Scientist: The target is mannose-1-phosphate guanylyltransferase from leotiomyceta: MSEEDDDAQLEEFPWVEPPVRMDYGYNVKLGRNVYVNSNSTWIDTCEISVGARTLIGPNCSFYSGIHPLDPNIRNGTRGPESGKPITIGEDCWIAGNCIILQGVTIGKGSTVGAGSVVTKDVPPYHCVVGNPARILRKIEVSDAGGDGGDGATVLAGEDTPAS

The starting minibinder is: GKVYNYSKSDLTEEEKSKYDILVIMVSTRTGKFNNDPKILQLFMAIIILLREKPIDSPEVQEAIEQLAERVGMSVDELKRIVRRVQ

In silico complex, binder last:
Amino acid sequence: MSEEDDDAQLEEFPWVEPPVRMDYGYNVKLGRNVYVNSNSTWIDTCEISVGARTLIGPNCSFYSGIHPLDPNIRNGTRGPESGKPITIGEDCWIAGNCIILQGVTIGKGSTVGAGSVVTKDVPPYHCVVGNPARILRKIEVSDAGGDGGDGATVLAGEDTPAS
Amino acid sequence: GKVYNYSKSDLTEEEKSKYDILVIMVSTRTGKFNNDPKILQLFMAIIILLREKPIDSPEVQEAIEQLAERVGMSVDELKRIVRRVQ
Repeated sequence: MSEEDDDAQLEEFPWVEPPVRMDYGYNVKLGRNVYVNSNSTWIDTCEISVGARTLIGPNCSFYSGIHPLDPNIRNGTRGPESGKPITIGEDCWIAGNCIILQGVTIGKGSTVGAGSVVTKDVPPYHCVVGNPARILRKIEVSDAGGDGGDGATVLAGEDTPAS
Repeated sequence: GKVYNYSKSDLTEEEKSKYDILVIMVSTRTGKFNNDPKILQLFMAIIILLREKPIDSPEVQEAIEQLAERVGMSVDELKRIVRRVQ
């Protein structure tokens, strides 16, 4: 098998640019054609999943772990540890220097602007920015079968009667 | 087969990243595997053996074959991942 054939087969594999730090690693699931740029941190107390074709910029952190806010319960390293899973959909773009907190779902096709701290779910096909991240706008999705220049989009709730 | 007795503290900082990348790429393909010490030691062994042995050497091949068996992955697929992490 040639080196070019090996490279082509690996194009479907996710890739993580070093350096990277993970608590466990085996709770992180990356879909096909996912690219994670350098210097990421994954606190995978619970599962962290990333859907296919999602791009993650440099210096991003994914914190699925959680400790109690009450310091008497938290009790340093002797207190309880838990987490909530993080789910990032297909075709997302997480720009550089983002932090994704426990229990967050980022819907398919969404973008997280650089430097954001995502504390709540992001609906599909939305751009969010900030700390805490807020919806900036909906993302217009081109029609795969049309001549994509007309801006036709398939919106969530396309059965909804609207003028 | 061979038994390995490495620890993560035996790895350089660069190798710790390679270990983490190797773990995530394998776990992504095989689904869940738990914090089984034998599996984790095989990941470390592969990284450490590659310091002085080529991937096709008997020593690295043995570690790859054991890891592939334990995680339920084909040897060929695992070798491709290891090459890319290298």

Colleague: All structures and outcomes here are predictions, untested by experiment.

Scientist: The first round makes S17K, in the binder's first helix. What happens?

Colleague: It is a poorer predicted binder. S17 hydrogen-bonds to the backbone of target V20, whereas the lysine variant cannot be placed reliably on the target. A short hydroxyl side chain probably suits this close approach better than a long, charged one. The starting design remains our template for further edits.

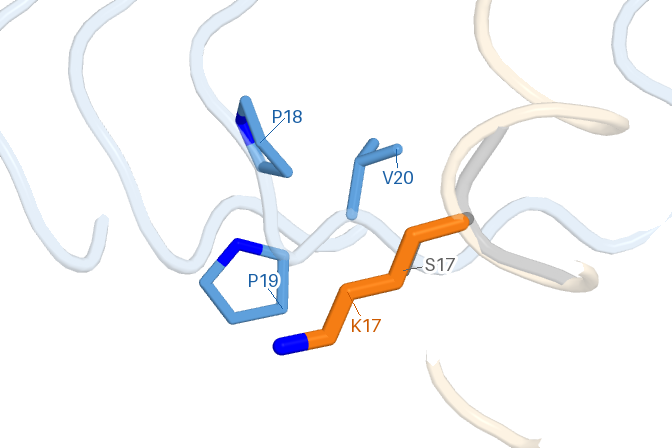
S17K overlaid on the earlier pose near target P18, P19 and V20, with the old side chain gray, the new one orange and target residues blue. The close-ups each come from a single predicted structure, whose polar contacts are dashed; the description keeps to bonds found in a majority of the models.

Scientist: What about E77L, in helix 4?

Colleague: Predicted affinity is about unchanged. E77 only grazes target F13, while leucine rests against target D6 and L10. Binder R29 also gains a hydrogen bond to target Q9, and binder R80 a salt bridge to target D7. These added contacts bring no clear benefit, so the edit is dropped.

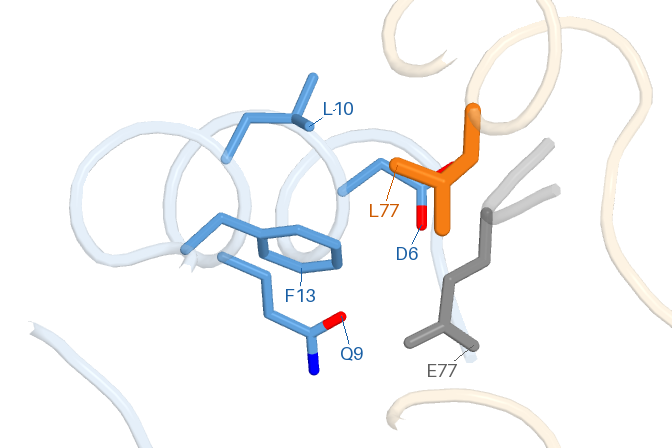
E77L with target D6, Q9, L10 and F13.

Scientist: And M25Y with R29A, both in helix 1?

Colleague: That pair is far superior by the score and becomes the template. M25 lies against target F13 and W15; tyrosine packs against F13 and V16 and hydrogen-bonds to the V16 backbone. Alanine gives up most of R29's contact with target F13, while binder T28 and R84 now pack there, and R84 bonds to the backbone of target P14. Tyrosine plausibly suits this loop by meeting both its nonpolar side chains and its polar backbone, though the two edits are not separated.

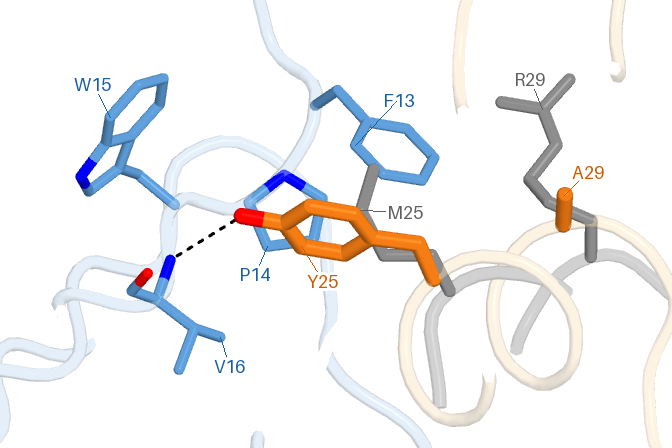
M25Y and R29A with target F13, P14, W15 and V16.

Scientist: How does Y25T fare alongside the loop edit N35A?

Colleague: Together they are expected to reduce affinity sharply. No dependable binding arrangement emerges. Threonine is probably too short to reach target V16 as tyrosine does, and alanine trims a side chain that leans on target Y26. Either could matter, and the template keeps Y25 and N35.

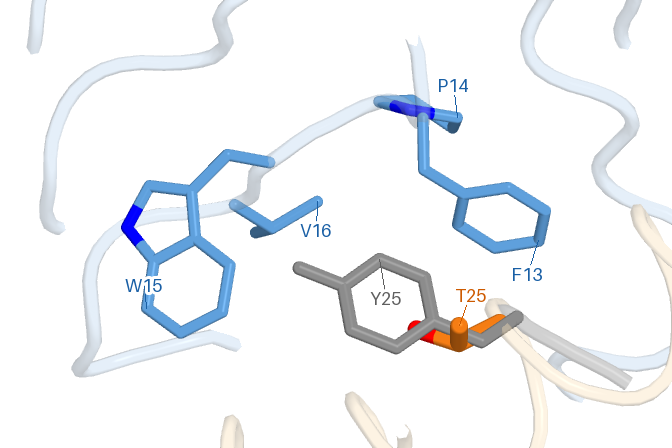
Y25T with target F13, P14, W15 and V16.

Scientist: What do F33S, in a loop, and R80L, in helix 4, give?

Colleague: A better predicted binder, so both carry forward. F33 packs against target Y26, whereas serine hydrogen-bonds to that residue's backbone and to target N27. Leucine retains R80's contacts with target D6 and Q9 and adds L10, and binder I81 gains contact with target F13. Polar pairing at one site and nonpolar packing at the other could each contribute.

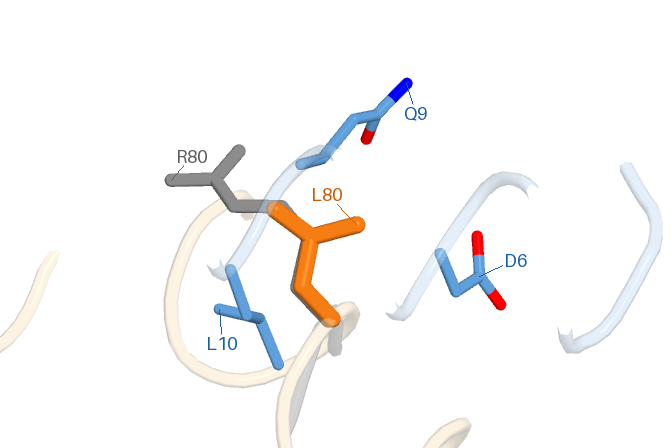
R80L with target D6, Q9 and L10.

Scientist: Suppose the next round combines Y25M with N34R in the loop.

Colleague: The result is far inferior by the score. Methionine returns to target F13 and W15, without the bond to V16. Binder residue 34 only brushes target Y26 either way. Binder I21 picks up target W15, but binder S27 loses its packing against target Y26 and its bonds to the Y26 and V28 backbones. Losing tyrosine seems the likelier cause, and neither edit is kept.

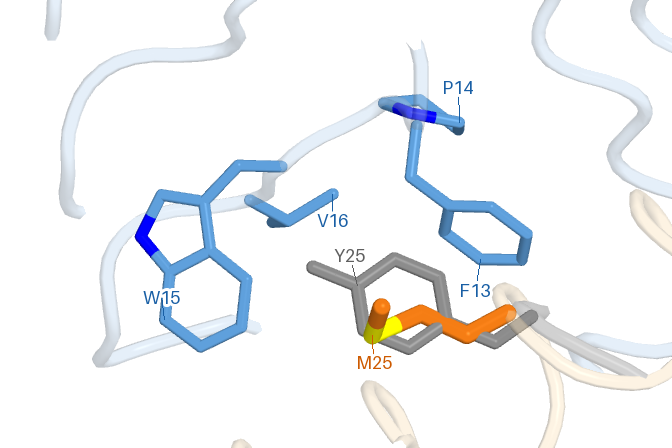
Y25M with target F13, P14, W15 and V16.

Scientist: And Y25K alone?

Colleague: It is a much poorer predicted binder, with no trustworthy placement on the target. Here the loss belongs to position 25 alone. Lysine has length and can donate hydrogen bonds, but a flexible, charged chain is presumably a poor substitute for a ring beside target F13 and V16. The template stands.

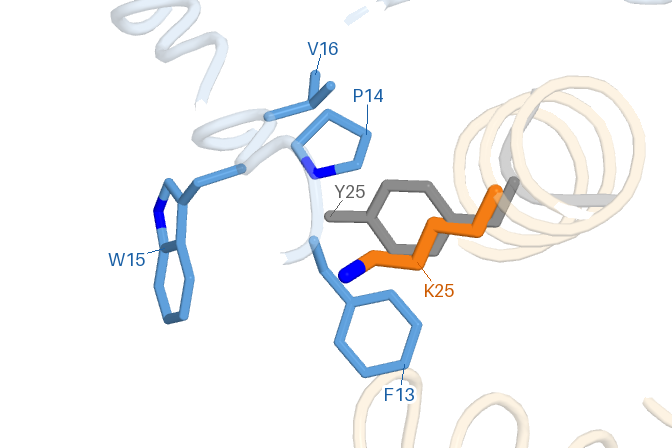
Y25K with target F13, P14, W15 and V16.

Scientist: What comes of Y25V with N35M?

Colleague: They are expected to reduce affinity greatly and are set aside. The modelled complex is too uncertain to show what replaces the template's contacts with target F13, V16 and Y26. Valine is nonpolar, but it is short, lacks a hydroxyl and fits helices less readily. Methionine's share is unknown.

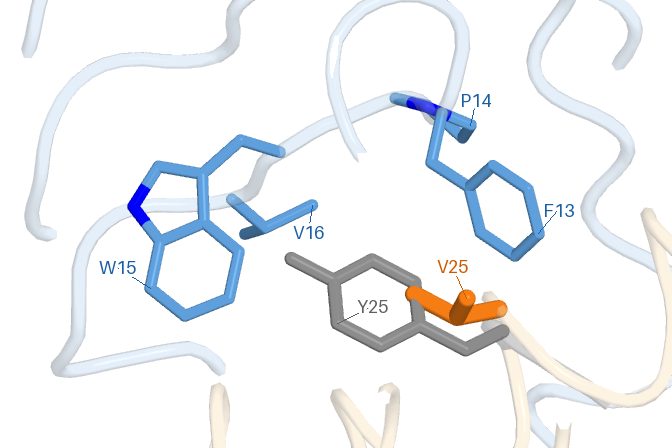
Y25V with target F13, P14, W15 and V16.

Scientist: How about the neighbouring helix 1 edits I24Y and Y25W?

Colleague: By the score, that variant is far inferior. Y24 keeps isoleucine's contacts with target M22, V28 and L30, adds V16, and bonds to the P14 and V16 backbones. W25 trades target F13 and V16 for W15 and a bond to the P14 backbone. Although binder K8 gains a bond to target M22, binder I21, S27 and T28 lose contacts with target V16, V28 and P14, respectively. Two enlarged side chains may unsettle the helix's fit. The template is unchanged.

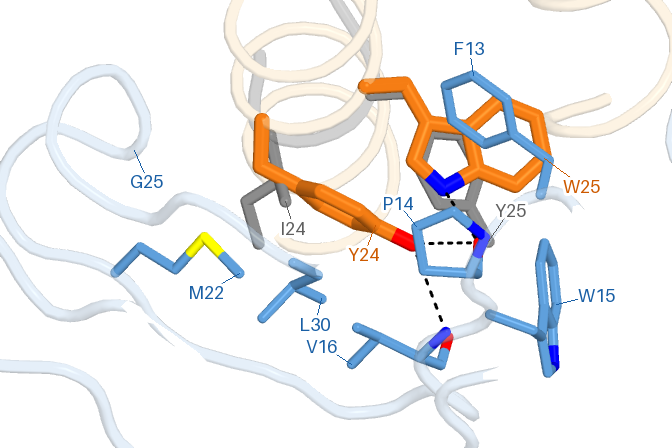
I24Y and Y25W with target F13, P14, W15, V16, M22, G25 and L30.

Scientist: Next come I21F in helix 1 and L80F in helix 4.

Colleague: They make a far poorer predicted binder, with no convincing docked arrangement. In the template, I21 nestles against target V16, P18 and V20, and L80 against target D6, Q9 and L10. A rigid phenyl ring may be too bulky at one or both sites, so the aliphatic residues stay.

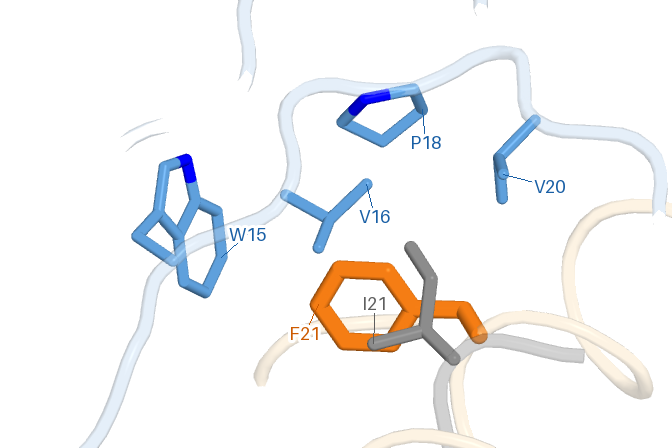
I21F with target W15, V16, P18 and V20.

Scientist: What happens with Y25L and S33P?

Colleague: The pair is expected to reduce affinity substantially and is not retained. Leucine touches target F13, P14 and W15 but cannot make tyrosine's bond to V16. Proline rests on target Y26 in place of serine's bonds to Y26 and N27. Binder I21 gains target W15, while binder S27 loses packing against target Y26 and bonds to V28 and K29. Nonpolar contact apparently fails to replace those hydrogen bonds.

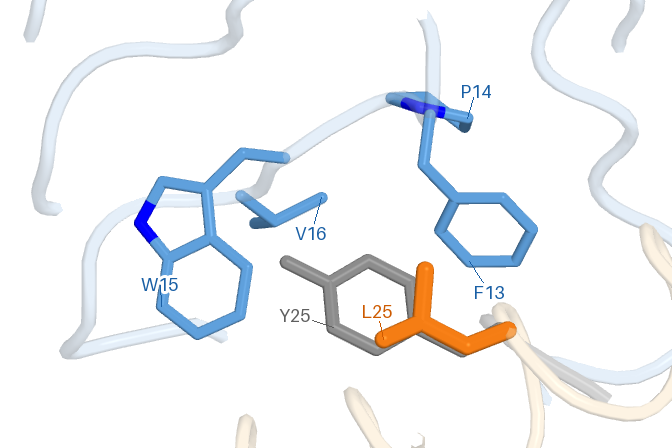
Y25L with target F13, P14, W15 and V16.

Scientist: Where does A29K, in helix 1, land?

Colleague: It is roughly level by the score. Both alanine and lysine contact target F13 in this setting, although with lysine binder I81 loses its own contact there. Position 29 seems tolerant of side-chain length, and the template keeps alanine.

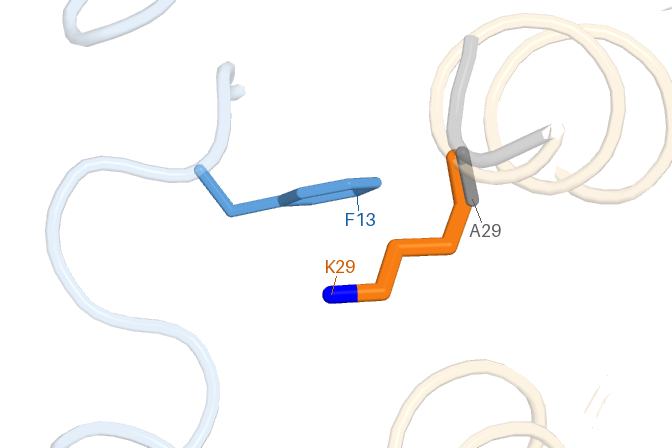
A29K with target F13.

Scientist: And T28S, just beside it?

Colleague: This edit is expected to enhance affinity and joins the template. Serine keeps threonine's packing and backbone hydrogen bond at target L30, while letting go of F13 and P14. Binder Y25 gains contact with target W15, and binder S33 a bond to target K29. Removing the methyl group may let neighbours settle while preserving the useful hydroxyl.

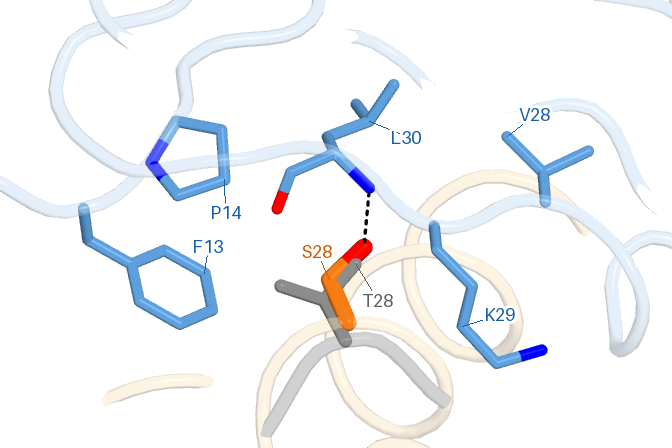
T28S with target F13, P14, V28, K29 and L30.

Scientist: What does a round with Y25F and S28T show?

Colleague: A much poorer predicted binder, so the template holds. Phenylalanine packs against target F13, P14 and W15 but loses V16, including the hydrogen bond. Threonine still bonds to target L30 and touches P14, while binder S27 loses bonds to target V28 and K29. Undoing T28S presumably costs something, but so large a drop suggests that tyrosine's hydroxyl matters too.

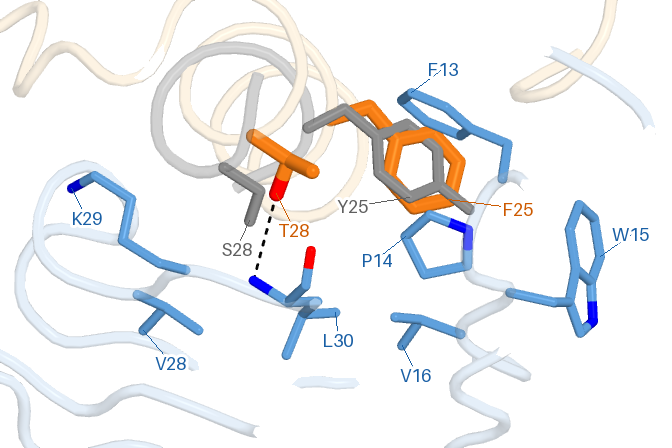
Y25F and S28T with target F13, P14, W15, V16, V28, K29 and L30.

Scientist: How do K16R and I24A, both in helix 1, compare with the template?

Colleague: The variant is superior by the score, and both edits are kept. K16 has no consistent partner, whereas arginine lies along target R21, despite their like charges, and bonds to the M22 backbone. Alanine keeps target M22 and V28 but gives up L30. Binder Y25 shifts from target W15 to P14, binder S28 gains target K29, and binder R84 bonds to the backbone of target F13, while binder S33 loses target Y26. The benefit could come from arginine's bond, from the room alanine leaves, or from both.

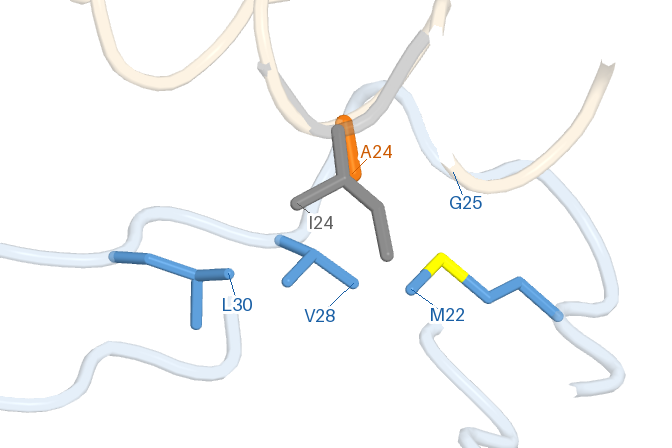
I24A with target M22, G25, V28 and L30.

Scientist: Which design comes out best overall?

Colleague: That one, a far better predicted binder than the start. It carries K16R, I24A, M25Y, T28S, R29A, F33S and R80L: GKVYNYSKSDLTEEERSKYDILVAYVSSATGKSNNDPKILQLFMAIIILLREKPIDSPEVQEAIEQLAERVGMSVDELKLIVRRVQ

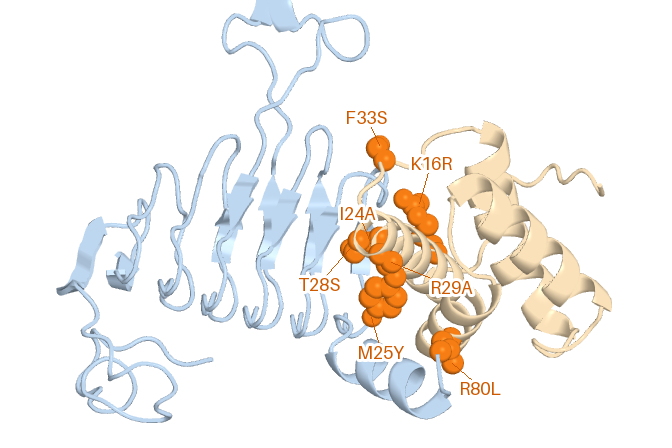
The whole final complex, with the target pale blue, the binder pale orange and side chains that differ from the start as orange spheres.

Scientist: So what does this target want from a binder?

Colleague: The predictions favor a helix that hydrogen-bonds to the target's backbone while covering nearby nonpolar side chains. Tyrosine at binder position 25 is the clearest preference, packing against target F13, P14 and V16 and bonding to the latter two. Serines at binder 17, 27 and 28 reach the backbone of target V20, Y26, V28 and L30, while binder R16 and D20 bond to that of target M22.

Around these, the favored design has aliphatic residues at binder 21, 23, 80 and 81, a small one at 24, serine at 33 facing target N27, and N35 and R84 against target Y26 and W15, respectively. The choices at 16, 24, 33 and 80 rest on paired edits and are less certain. The predictions argue against replacing binder Y25, putting lysine at 17 or restoring threonine at 28, and, more tentatively, against aromatic bulk at 21, 24 and 80.